Client: The target is ADP-ribosyl-(dinitrogen reductase) hydrolase from Psychrobacter.

Target sequence: MIDEHPITKKLVISEKIADKLKLKPGHQVSKTEIAQCFGNNNNTFLIDKRDRHASTPPTKWFVGETDAGRLIKVCFIEYKGLFYIRTAYEANETEIRIFNRNS

Starting nanobody: QVQLVESGGGVVQAGGSLRLSCAASGSTSNIKRMAWYRQAPGNVRRLVAAIRWDKGTTNYEDSVRGRFTISRDNAENTVSLQMNSLKPEDTAIYYCNVQVRVPGRRVPEVSWGQGTQVTVSS

Structure prediction before any mutation:
């Protein structure tokens, strides 16, 4: 059993996003796994440049590793010290390559 | 690049057993983790079991814990999945997955096998 990371208290997952992570195929990633991804990541995040109307605050993303070794793409907005989760799913080879090249 | 070849799939009655095997070849000097995923019809590929290559630490999906055992042979670069007490809901294509560390990269590279069918009949 791992200790609860301080990052878990900073994760905000709305009901809409929680439903997506539960129901949308390929998005079955738990809050615990997302917290592990943040905790195992050395605060290395990329800005999602696909959004030409850059949000304020901007959407950030990374590929993180769960304790079980799953490689998860996590997209979030950082606002007032909290991480608002937008999506999470197992990263594909292309996403891993992009993250490795830019981080 | 790593090539993966799965074997051991087939048709078995509920309550039966199968043993899957996956051999890795090619650039295998830095394997971090090997795993089995499965994909049922109409669903996405999901993790079933994983093993860390250096320490042998295992992880299992809850629905297979106690029934499936993942094991490794580091000398042959082979991972196996012993599947006991099989149920119809275990019916899926089973895929081997490998993570390989690449010097200078933050996240390991992944490779997938082509899959082996497991069908569990009533």

Consultant: All structures and binding effects discussed here are computed predictions, not measurements.

Client: Numbering each chain sequentially, the first nanobody mutant has R33->E in CDR1, with Q99->H and P108->D in CDR3. How does it fare?

Consultant: The predicted effect is strongly negative. In the starting binder, R33 and Q99 hydrogen-bond to the target backbone at A68 and G69 respectively, while P108 grazes the target's L71 and I96. The mutant cannot be placed reliably, so its contacts are unknown. Two new carboxylates may be unwelcome on a surface already carrying several.

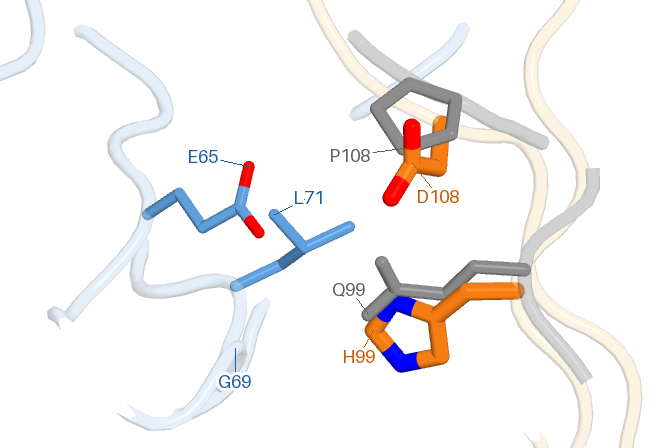
Q99->H and P108->D, with old side chains in gray, new ones in orange, and target residues E65, G69 and L71 in blue. Each close-up shows one of several predicted models, with close polar atoms joined by dashes; the text follows the consensus of the predictions, so the two can differ.

Client: What about Q99->M, P108->I and V110->R, all in CDR3?

Consultant: This mutant also has a strongly negative predicted effect, so the starting design stays. Methionine lacks the amide that bonds to the target's G69, and arginine puts a long, charged chain where valine rests against the target's E93 and I96. Either could matter, but there is no dependable pose to check.

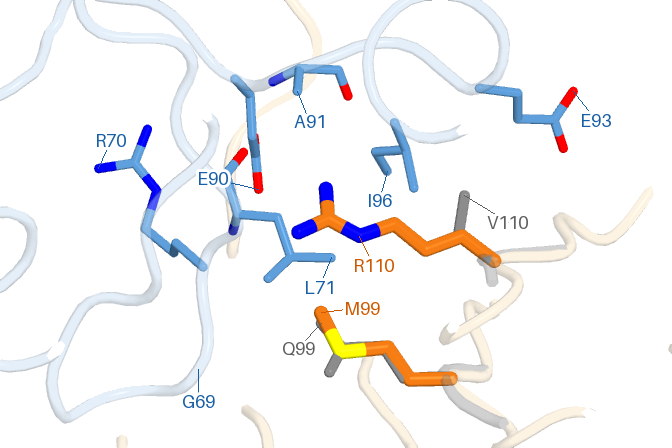
V110->R and Q99->M laid onto the earlier design's pose, near target residues G69, L71, E93 and I96.

Client: And A50->F in CDR2, with V107->W and V110->R in CDR3?

Consultant: The predicted effect is about neutral, and the mutant is not kept. F50 gains contact with the target's D67 and A68. W107 still covers the target's hydrophobic V63, L71, I96 and F99 but loses the backbone hydrogen bond to N100, and R110 leaves the target's E93 and I96. The binder shifts, its R33 gaining a salt bridge to the target's E65 while its Y37 loses the target's E90. Gains and losses may cancel.

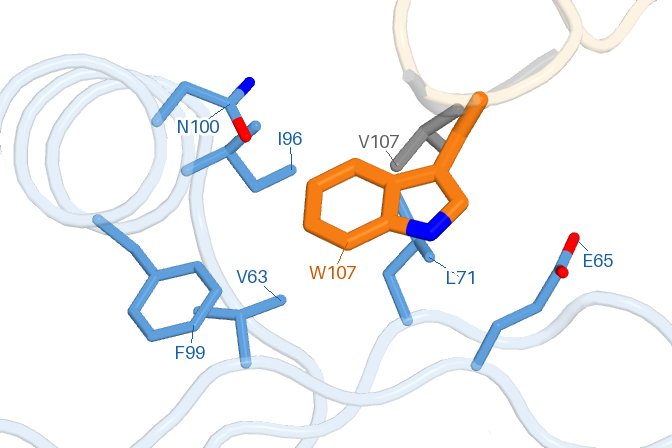
V107->W with the old binder laid onto the new pose, among target residues V63, E65, L71, I96, F99 and N100.

Client: What do Q99->D, R105->Y and S111->Y do in CDR3?

Consultant: Their predicted effect is negative. Aspartate cannot donate glutamine's hydrogen bond to the target's G69, and it falls short of the neighbouring L71. Y105 lies against the target's N100 as arginine does, and Y111 finds no lasting partner. The binder's V107 and V110 also lose some packing, which suggests a less well seated loop.

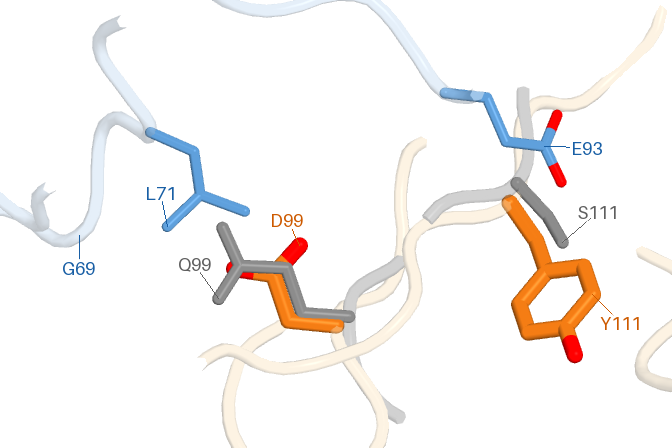
Q99->D and S111->Y with target residues G69, L71 and E93.

Client: How about R52->Q and K55->R in CDR2, plus P103->A in CDR3?

Consultant: The predicted effect is positive, making this the best design so far. None of the old side chains holds onto the target, and of the new ones only Q52 reaches it, brushing the target's D67 and A68. Meanwhile the binder's V107 loses the target's I96. These small changes do not clearly explain the gain.

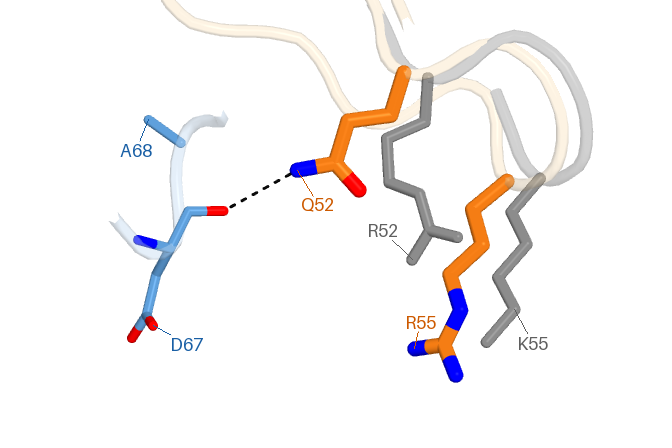
R52->Q and K55->R with target residues D67 and A68.

Client: On that design, what follows from K32->G and R33->K in CDR1, with V107->I?

Consultant: A strongly negative predicted effect. Glycine removes the salt bridge to the target's E65, and the binder's N59 loses the target's A68. K33 still bonds to the target backbone, and I107 adds contact with the target's G64 and I96. The lost charge pair or crowding at binder position 107 could be responsible.

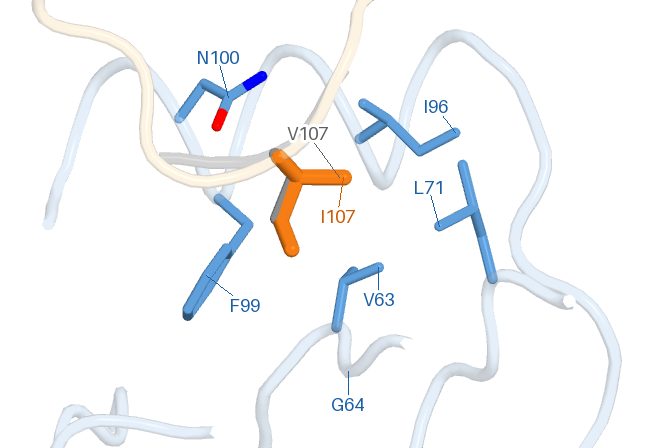
V107->I among target residues V63, G64, L71, I96, F99 and N100.

Client: And K32->N with the CDR3 substitutions P108->M and S111->H?

Consultant: Here too the predicted effect is strongly negative. Neutral asparagine cannot reproduce lysine's salt bridge to the target's E65. The binder's P108 and S111 touch the target only lightly, and larger replacements might not fit, but the modelled complex is too uncertain to tell.

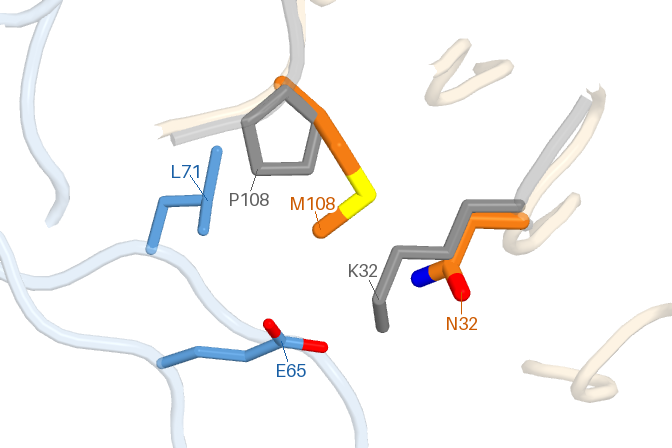
P108->M and K32->N with target residues E65 and L71.

Client: What does R106->K do alone in CDR3?

Consultant: Its predicted effect is positive, and it joins the best design so far. Arginine hydrogen-bonds to the target's T44 and lies against F99. Lysine gives up T44, settles against the target's F99 and S103, and keeps the backbone bond to N100. Nearby, the binder's P108, E109 and W112 gain contacts with the target's E65, N100 and E93 respectively. A slimmer side chain of the same charge may let the whole loop sit better.

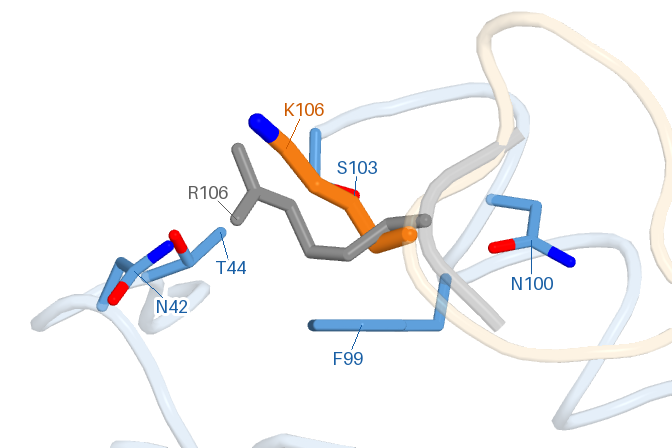
R106->K beside target residues T44, F99, N100 and S103.

Client: What about V107->W by itself?

Consultant: The predicted effect is strongly negative. Valine sits against the target's V63 and F99. Tryptophan also reaches the target's G64, E65 and L71 and bonds to the V63 backbone. However, the binder's K106 loses its packing, and Q52 loses a hydrogen bond it now makes to the target's D67 backbone. The large ring seems to win contacts at the expense of other residues.

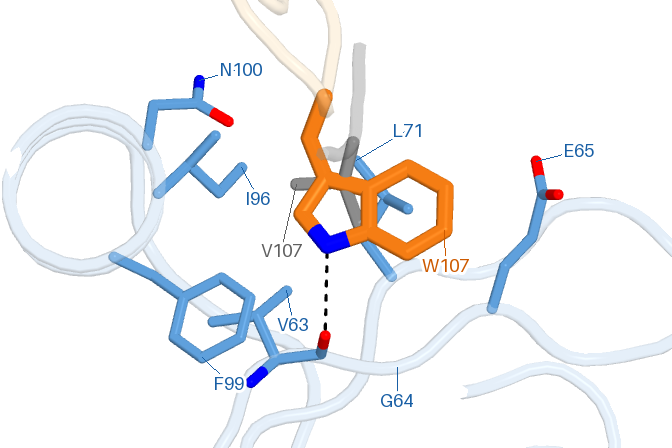
V107->W among target residues V63, G64, E65, L71 and F99.

Client: Suppose R33->S is combined with R105->E and E109->H in CDR3?

Consultant: That gives a large negative predicted effect. Serine no longer reaches the target's A68 and G69. E105 gains a hydrogen bond to the target's N100, but H109 loses one, and the binder's Q52, K106 and P108 shed contacts too. Weaker anchoring on the target's loop is a plausible cause, though no substitution is isolated.

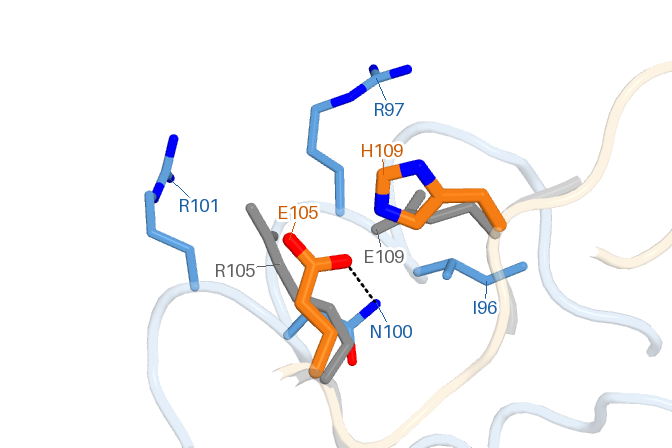
R105->E and E109->H with target residues I96, R97, N100 and R101.

Client: And R33->T, V107->S and S111->T?

Consultant: Strongly negative is again the predicted effect, and no trustworthy pose emerges. Threonine is probably too short for arginine's bond to the target's A68, while serine offers a polar hydroxyl where valine covers the target's hydrophobic V63 and F99.

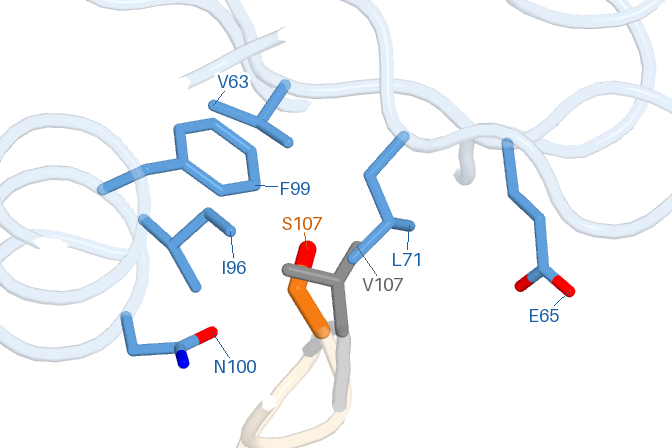
V107->S among target residues V63, L71, I96, F99 and N100.

Client: How does K106->D fare?

Consultant: The predicted effect is strongly negative. Aspartate only skims the target's F99 and S103, and the backbone bond to the target's N100 disappears, as does the one from the binder's E109. Lysine and arginine both have a long hydrocarbon stretch to lay against an aromatic ring, so lost length may matter alongside reversed charge.

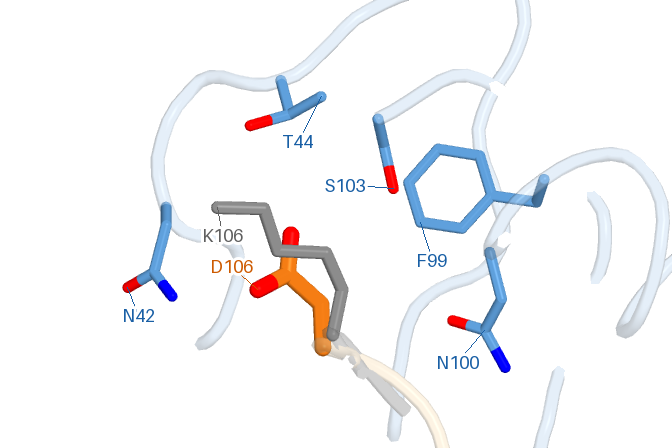
K106->D beside target residues N42, T44, F99, N100 and S103.

Client: What happens with V107->F?

Consultant: It has a strongly negative predicted effect. Phenylalanine keeps valine's contacts and adds the target's G64 and L71, yet the binder's K106 packing and Q52 hydrogen bond vanish, just as with tryptophan alone. In this pose the hydrophobic patch appears to suit a compact side chain.

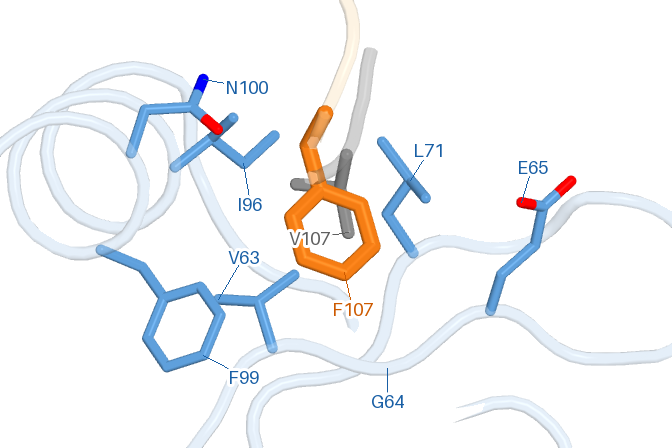
V107->F among target residues V63, G64, L71, F99 and N100.

Client: And Q52->R, restoring the original CDR2 residue?

Consultant: The predicted effect is negative, so glutamine stays. Arginine brushes the target's D67 without bonding to its backbone, and the binder's K106, P108 and E109 lose contacts. This mutant isolates position 52: even beside an aspartate, a well placed neutral amide seems more useful than a positive charge.

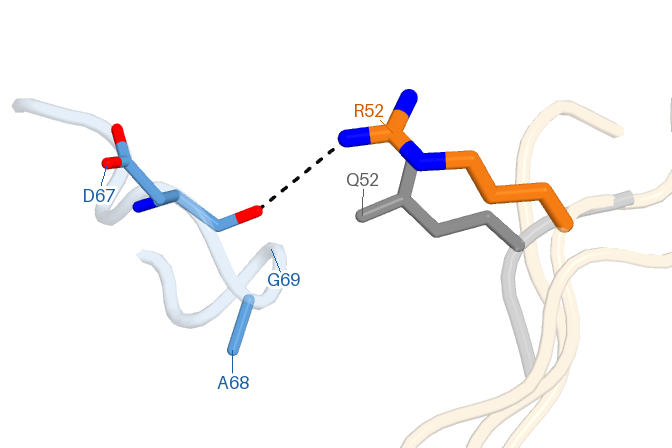
Q52->R near target residues D67, A68 and G69.

Client: What does V110->I do in CDR3?

Consultant: The predicted effect is positive, and this becomes the best design so far. Isoleucine rests on the same target helix residues as valine, E93 and I96. Its extra carbon may fill the space more snugly, although the unchanged partners do not establish that.

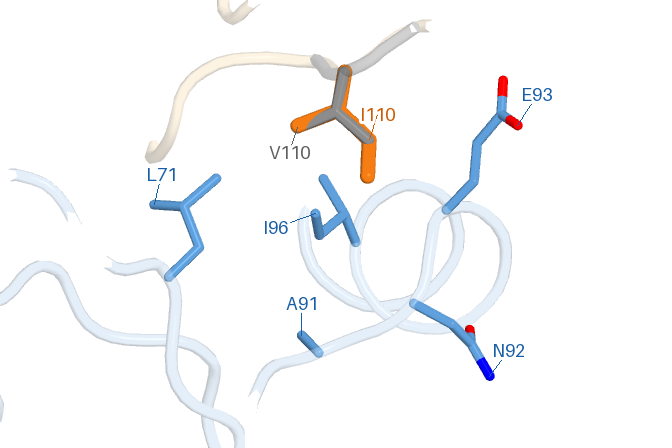
V110->I near target residues L71, A91, N92, E93 and I96.

Client: And T28->V in CDR1?

Consultant: The predicted effect is essentially neutral, and threonine is retained. Neither side chain engages the target, so exchanging a hydroxyl for a methyl probably leaves the interface alone.

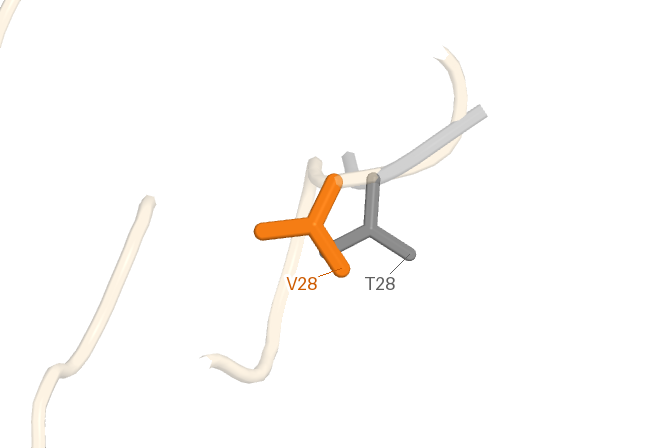
T28->V, with no target residue close enough to be drawn.

Client: What about Q99->F, R101->Y and E109->S in CDR3?

Consultant: Their predicted effect is strongly negative. Phenylalanine cannot make glutamine's bond to the target's G69, and serine may not reach the target's N100 as glutamate does. The binder's R101 has no stable contact to lose. Without a reliable placement for the mutant, these remain inferences.

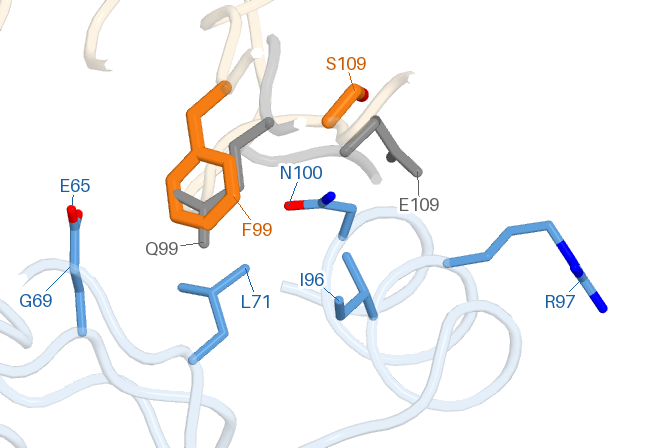
Q99->F and E109->S with target residues G69, L71, I96 and N100.

Client: Which design is best overall?

Consultant: The one carrying R52->Q, K55->R, P103->A, R106->K and V110->I. Relative to the start, the predicted effect is strongly positive, and the interface is modelled with confidence.

Final sequence: QVQLVESGGGVVQAGGSLRLSCAASGSTSNIKRMAWYRQAPGNVRRLVAAIQWDRGTTNYEDSVRGRFTISRDNAENTVSLQMNSLKPEDTAIYYCNVQVRVAGRKVPEISWGQGTQVTVSS

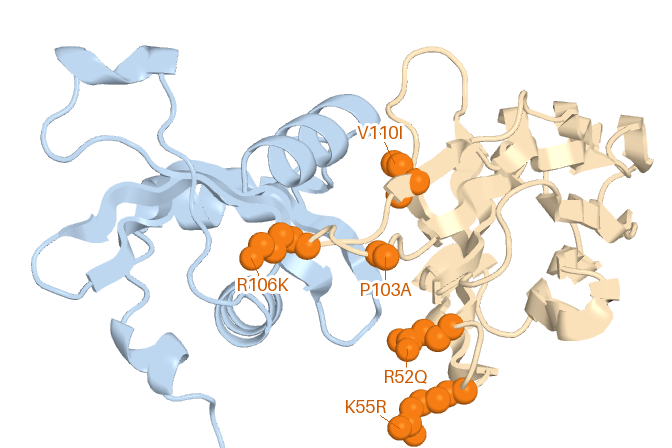
The whole final complex, with the target pale blue, the binder pale orange, and side chains that differ from the start as orange spheres.

Client: So what does this target want from a binder?

Consultant: The predictions favor hydrogen bonds to the backbone of the target's D67, A68 and G69, supplied by the binder's Q52, R33 and Q99 respectively. The binder's framework adds bonds from Y37 to the target's E90 and from R46 to the target's Q28.

In CDR3, they favor a long, positive side chain at 106, lysine over arginine, against the target's F99; compact, hydrophobic valine at 107 on the target's V63 and F99; and isoleucine at 110 on the target's E93 and I96. The target's N100 is held by the binder's backbone at 106 and 107 and by its E109.

They disfavor aspartate at binder position 106, arginine at 52, and an aromatic ring introduced alone at 107, despite its extra contacts. Every mutant altering the binder's K32, R33, Q99, P108 or E109 also fares worse, but those substitutions always come in combination, so their individual costs remain uncertain.